Side-chain changes in a minibinder against receptor-interacting serine/threonine-protein kinase 3

The target is receptor-interacting serine/threonine-protein kinase 3 from Cyprinoidei.

Target sequence: MAGQVCFPPLVIRDDSLRCFVRIGAGGFGQIYRAKHTEWGMDVAIKLLLYKDGSASSIQREANLMFQGGNPNVIRIFGLYEGRVGEPLPPQSGLVMELMPKGSVAGLLQTLAAPPPWPLAFRMAHQIGLGMNFLHHLTPPLLHLDLKPSNVLLNDSLDAKASPARSRVPLDPHEHHDEPV

Starting binder sequence: MSKKEILKLLAYFFRFLILLFKKNGIDFEEIFRNFTKYIKDNLPDVDFSDEDFEFIKDLFEEDEDD

All structures and outcomes here are predicted by a model, and none has been checked by experiment.

1. With the starting binder as the template, the first mutant is Y12E+F16I+N34Y+D66H. On binder helix 1, Y12 lies against target M131 and hydrogen-bonds to H135, while F16 sits among target V104, M123, A124 and V151. N34, on helix 2, meets target W117, and D66 has no lasting partner. Predicted affinity falls sharply. The model cannot place the binder reliably, plausibly because two aromatic rings have left a largely nonpolar surface.

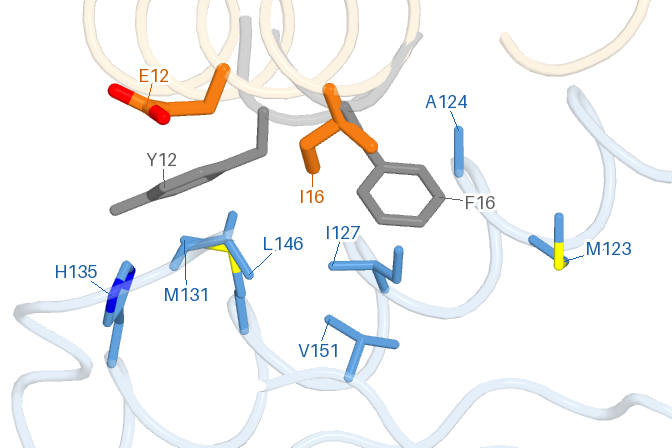
F16I and Y12E near target M123, A124, M131 and H135, with old side chains gray, new ones orange and target residues blue. Only one of the repeated predictions is pictured each time, with dashes for its possible hydrogen bonds; the text counts only contacts that most of the models share.

2. Y12N+R15W+F16S+Y38I changes the same two rings, along with R15, which grazes target L146, and Y38, which rests on target F121 from helix 2. This mutant comes out far behind in the prediction, with no dependable binding mode. Small polar residues at 12 and 16 probably cover the nonpolar surface poorly, though the other changes may contribute.

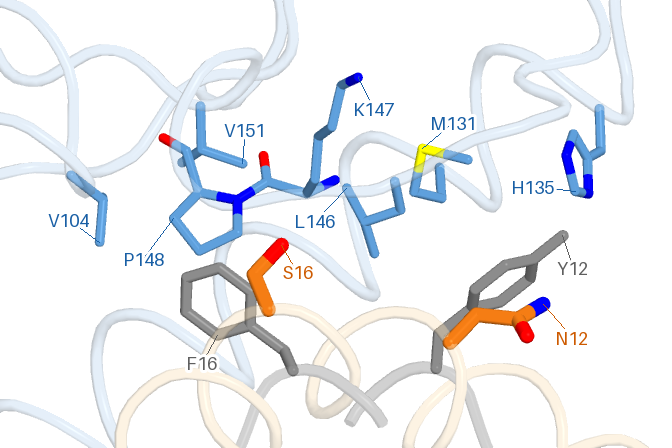
F16S and Y12N overlaid on the template's pose, beside target V104, M131, H135 and V151.

3. Next is E5Y+L17V+L20F+Y38F. E5 skims target H136, L17 lies on target A120, F121 and A124, L20 meets target L108, A120 and M123, and Y38 leans on target F121. There is a large fall in predicted affinity, and the binder's position becomes uncertain. Both leucine replacements are still hydrophobic, so shape may be the difficulty.

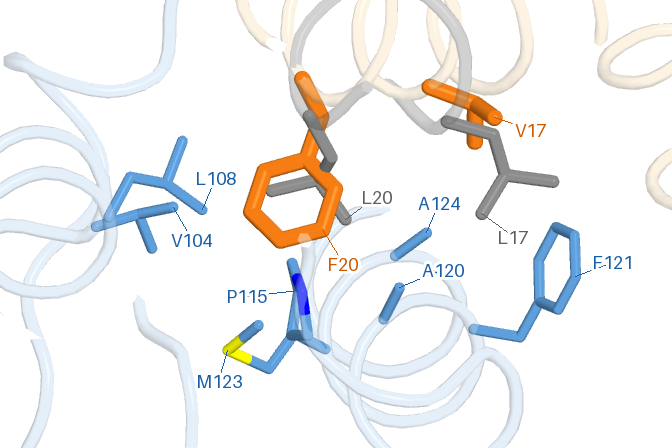
L20F and L17V with target L108, A120, F121 and A124.

4. E5N+L20A alters the light touch on target H136 and shortens the leucine lodged among target L108, A120 and M123. Predicted affinity falls a long way. Binder A20 only brushes target L108 and P115, and N5 finds no regular partner. Binder Y12 and F13 also lose their packing against target H135 and F121, respectively. Alanine likely leaves a hollow that loosens the seating of the helix.

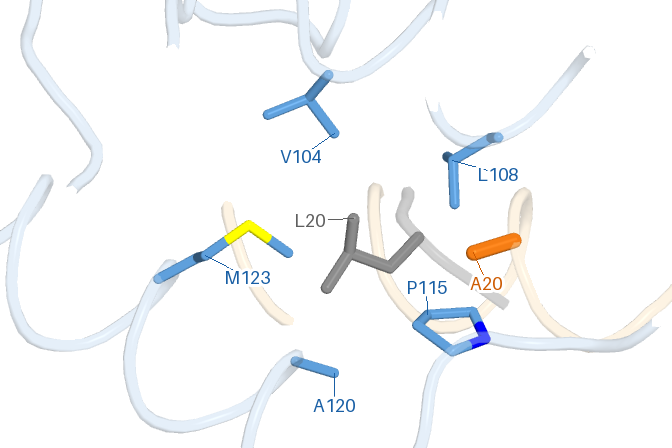
L20A with target L108, P115, A120 and M123.

5. In F13P+L17D+N34Q+Y38H, F13 starts out against target F121, A124 and H125. Binder L17 and Y38 also touch target F121, and N34 touches target W117. The prediction puts the mutant far behind and offers no trustworthy complex. Proline tends to break a helix and aspartate is costly to bury, so either could be enough.

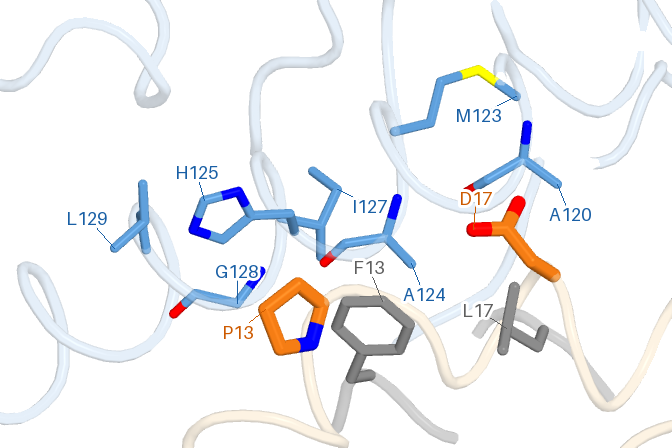
F13P and L17D superimposed on the template's pose, near target A120, A124 and H125.

6. F16Y+N24E adds a hydroxyl to the ring facing target V104 and V151, and a charge to the loop residue beside target P114. Predicted affinity falls steeply, leaving the docking unresolved. The hydroxyl may lack room or a partner in that nonpolar pocket, but I cannot separate its effect from the glutamate's.

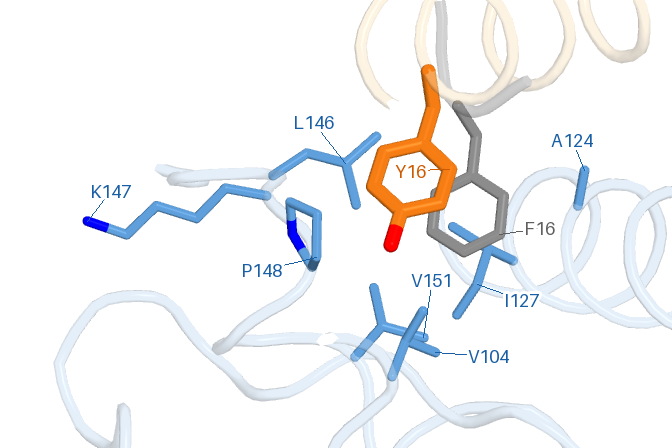
F16Y among target V104, A124, I127 and V151.

7. F16L+L17R changes neighbors on helix 1 that share target A124, with F16 also reaching target V104 and L17 reaching target F121. The pair comes out well behind in the prediction, and no clear pose emerges. Arginine would bring a long, charged side chain into a tight hydrophobic contact, while leucine may underfill the ring's pocket.

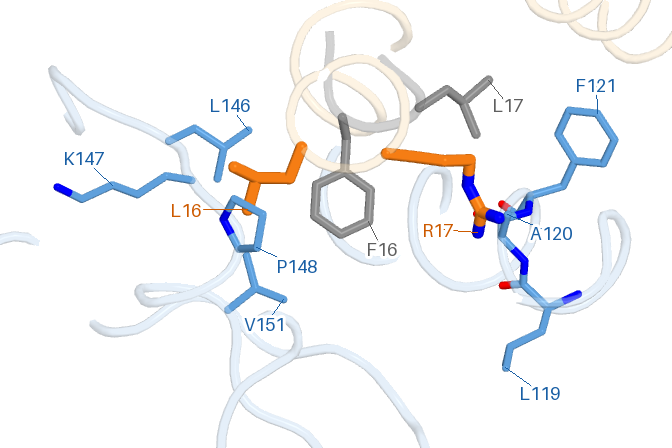
F16L and L17R overlaid on the template's pose, with target A120, F121, P148 and V151.

8. F16E+L19D replaces the same phenylalanine and the leucine that covers target P148. Predicted affinity falls heavily, and the model finds no convincing placement. The likely cost is stripping water from two carboxylates to set them against nonpolar side chains.

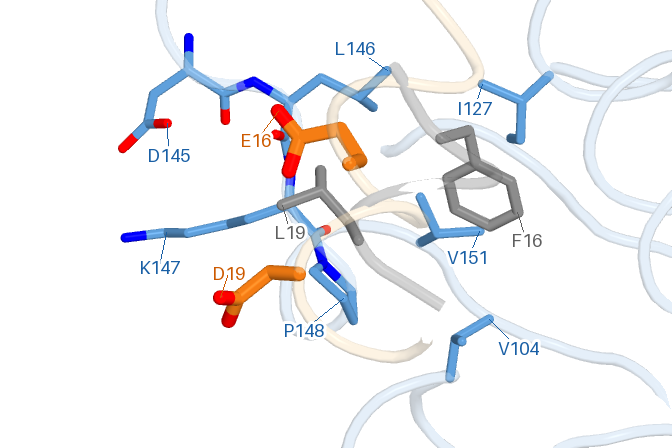
F16E and L19D laid onto the template's pose, near target V104, P148 and V151.

9. F16Y+N24V+I26L+N34F combines tyrosine in the F16 pocket with changes to the loop and helix 2. There N24 contacts target P114, N34 contacts target W117, and I26 lightly touches both. This mutant lands far behind in the prediction, without a settled pose. Tyrosine at 16 has now fared badly in different company, which casts suspicion on it, although position 24 changes both times too.

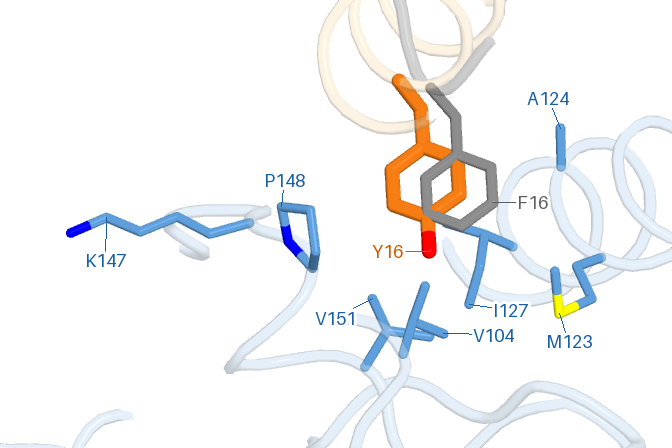
F16Y with target V104, M123, A124 and V151.

10. L20F+E30D enlarges the leucine between target L108, A120 and M123, and shortens a helix 2 glutamate that just reaches target W117. The fall in predicted affinity is large, and the complex is poorly defined. Since E30D is mild and peripheral, I suspect that a rigid ring fits badly at 20.

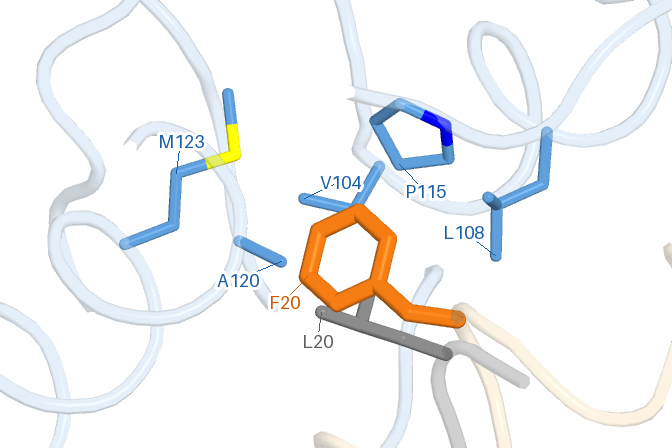
L20F beside target L108, A120 and M123.

11. The next mutant is F13Y+F21W+I31V+D66E. F13 lies on target F121, A124 and H125, and F21 nestles among target P114, P115, W117 and A120. I31 also meets target W117, while D66 makes no persistent contact. Predicted affinity falls markedly, with no reliable arrangement of the chains. Each change is conservative, so the aromatic sites may have little room for extra atoms.

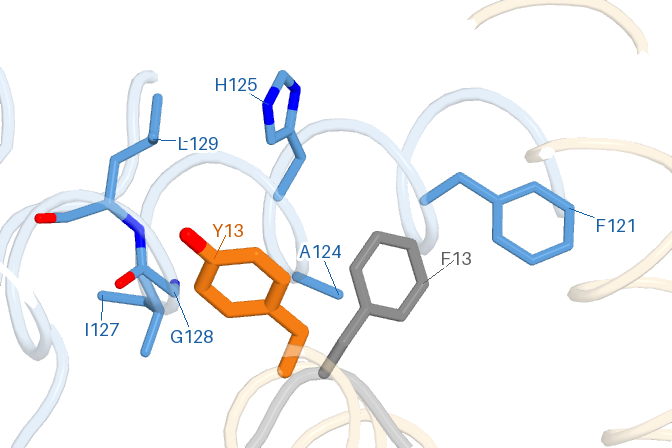
F13Y superimposed on the template's pose, with target F121, A124 and H125.

12. E5H+L19I+F21I+I31M changes E5 near target H136, L19 on target P148, I31 on target W117, and the F21 ring spanning target P114, P115, W117 and A120. It comes out far behind in the prediction. Binder I19 and M31 keep the old partners, H5 settles against target H136, and N34 and F35 gain target F121. I21, however, retains only target W117, and that lost coverage probably outweighs the gains.

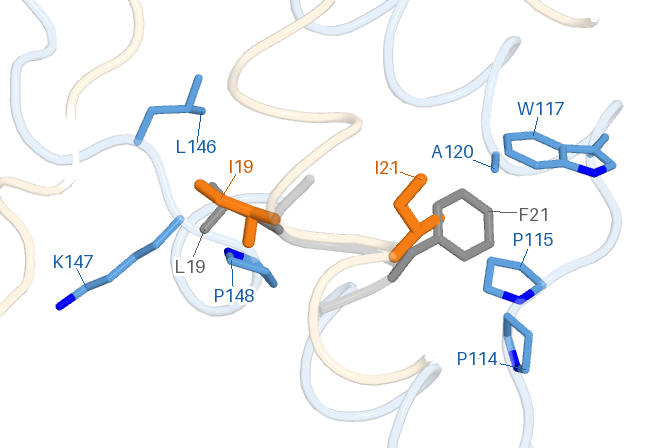
F21I and L19I with target P114, P115, W117 and P148.

13. In L9E+L20M+N34R+D45E, L9 initially lies over target G128 and N132, L20 among target L108, A120 and M123, and N34 on target W117. Loop residue D45 has no stable contact. Predicted affinity rises, and this mutant becomes the template. M20 keeps target L108 and A120 and trades M123 for V104 and A124. E9 adds target L129, R34 bridges target W117 and F121, and E45 stays free. Binder F16 exchanges target M123 for P148, and binder L43 picks up target H125. Flexible methionine may fit a space that alanine underfills and phenylalanine crowds, but no single change can take the credit.

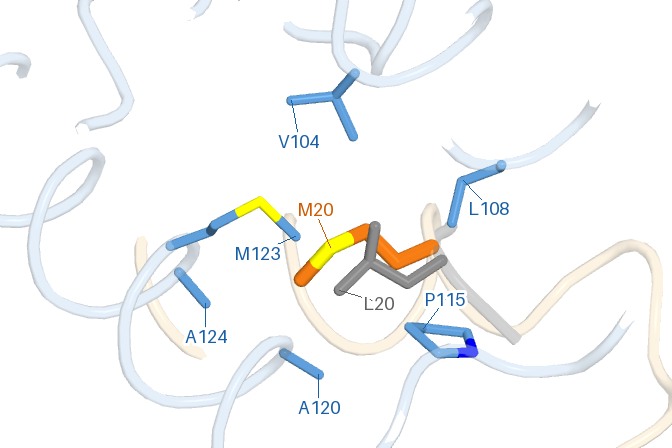
L20M among target V104, L108, A120 and A124.

14. E5Q+N24S acts at opposite ends of helix 1. In the current template E5 rests against and hydrogen-bonds to target H136, and N24 touches target P114. The mutant comes out ahead in the prediction, so both changes join the template. Q5 and S24 keep the same interactions, and the contacts do not explain the gain.

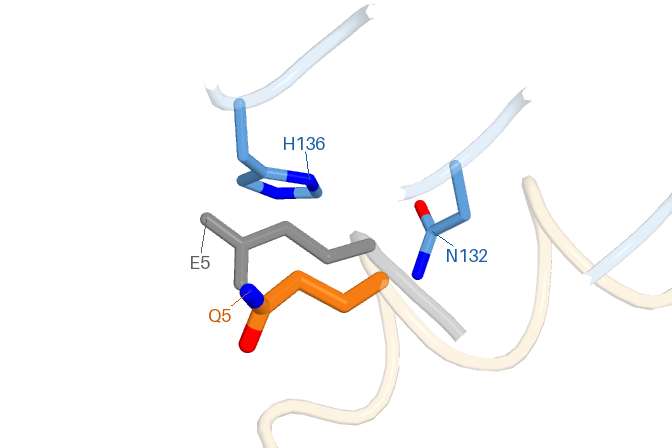
E5Q beside target N132 and H136.

15. Y12E+F21L replaces the tyrosine that lies on target M131 and hydrogen-bonds to H135, plus the ring against target P114, P115, W117 and A120. Predicted affinity falls. E12 touches target H135 but loses the hydrogen bond and M131, while L21 holds only target P115 and W117. Other contacts shift both ways: binder Y38 gains a hydrogen bond to target H125, for instance, as binder L43 leaves it. Reduced aromatic coverage is the likely cost.

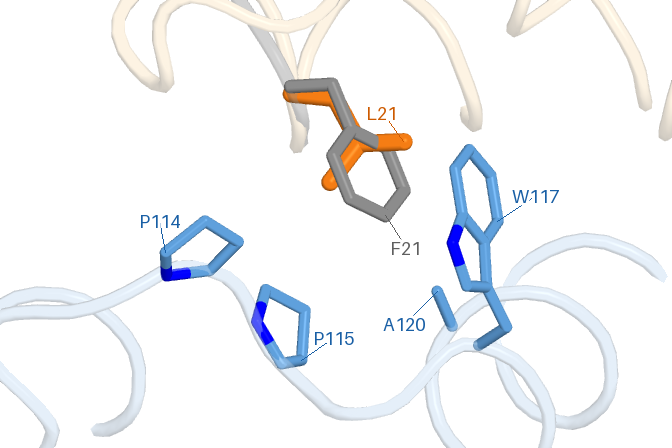
F21L with target P114, P115, W117 and A120.

16. E9R+R15F+L17F+F21D reverses the charge of E9, which now hydrogen-bonds to target H125. R15 grazes target L146, L17 covers target A120, F121 and A124, and F21 sits by target P114, P115 and W117. The prediction leaves this mutant far behind, its pose undetermined. Aspartate in the ring's nonpolar niche is an obvious suspect, though crowding at 17 or the charge reversal could also matter.

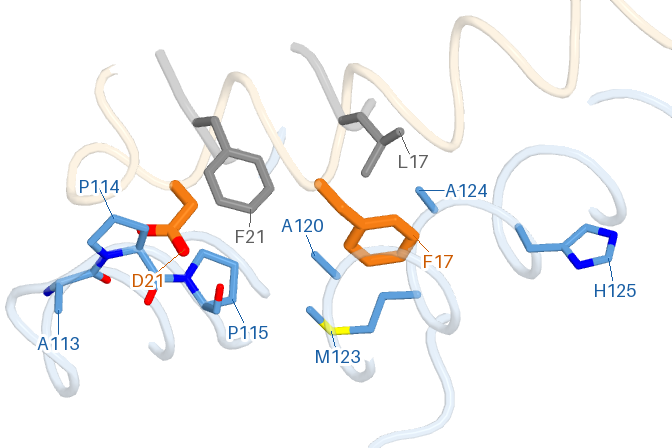
L17F and F21D overlaid on the template's pose, near target P114, P115, A120 and A124.

17. L10M+Y38F changes a helix 1 leucine with no consistent target contact and removes the hydroxyl from the ring on target F121. Predicted affinity is essentially unchanged, and the template stays. M10 remains off the interface and F38 keeps target F121, although binder M20 loses target L108. The ring at 38 appears to suffice without its hydroxyl.

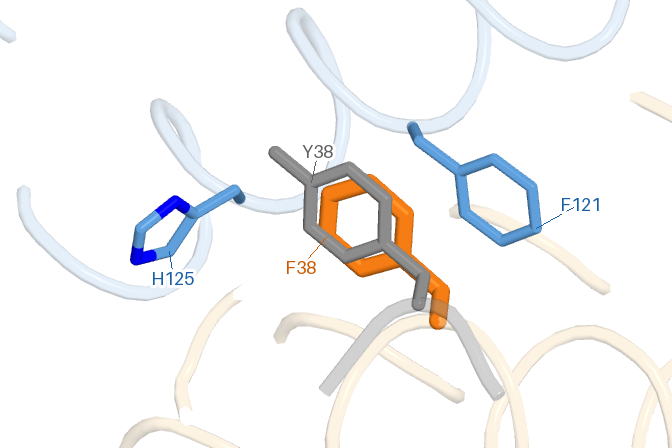
Y38F beside target F121 and H125.

The best design is mutant 14, which carries E5Q+L9E+L20M+N24S+N34R+D45E and comes out far ahead of the starting binder in the prediction.

Final binder sequence: MSKKQILKELAYFFRFLILMFKKSGIDFEEIFRRFTKYIKDNLPEVDFSDEDFEFIKDLFEEDEDD

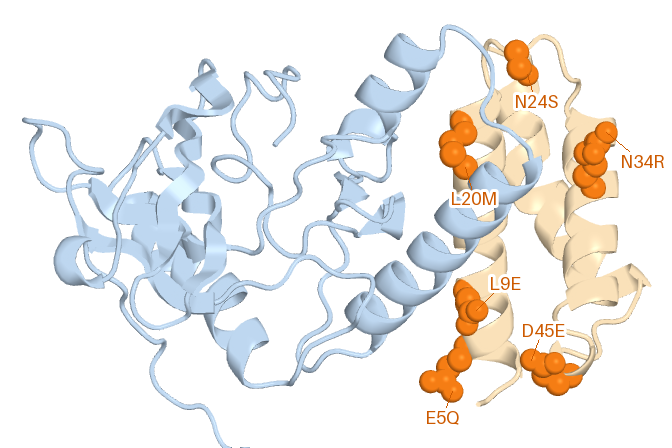
The whole final complex, with the target pale blue, the binder pale orange and side chains that differ from the start as orange spheres.

For this target, the predictions favor a helix with a closely fitted hydrophobic face. Binder F13 and L17 cover target F121 and A124, F16 fills the pocket by target V104, I127 and V151, and L19 covers target P148. Position 21 appears to need phenylalanine to span target P114, P115, W117 and A120, whereas 20 suits a flexible, medium-sized side chain, methionine in the best design. From helix 2, R34 and an aromatic ring at 38 cover the patch formed by target W117 and F121. Polar groups belong toward the start of helix 1, where Q5 hydrogen-bonds to target H136, K8 and Y12 to target H135, and E9 to target H125.

The predictions disfavor mutants with charge at binder positions 12, 16, 17, 19 or 21, proline within helix 1, alanine or phenylalanine at 20, or even close substitutes for F13, F16 and F21. Because every mutant combines changes, these preferences at individual positions remain inferences.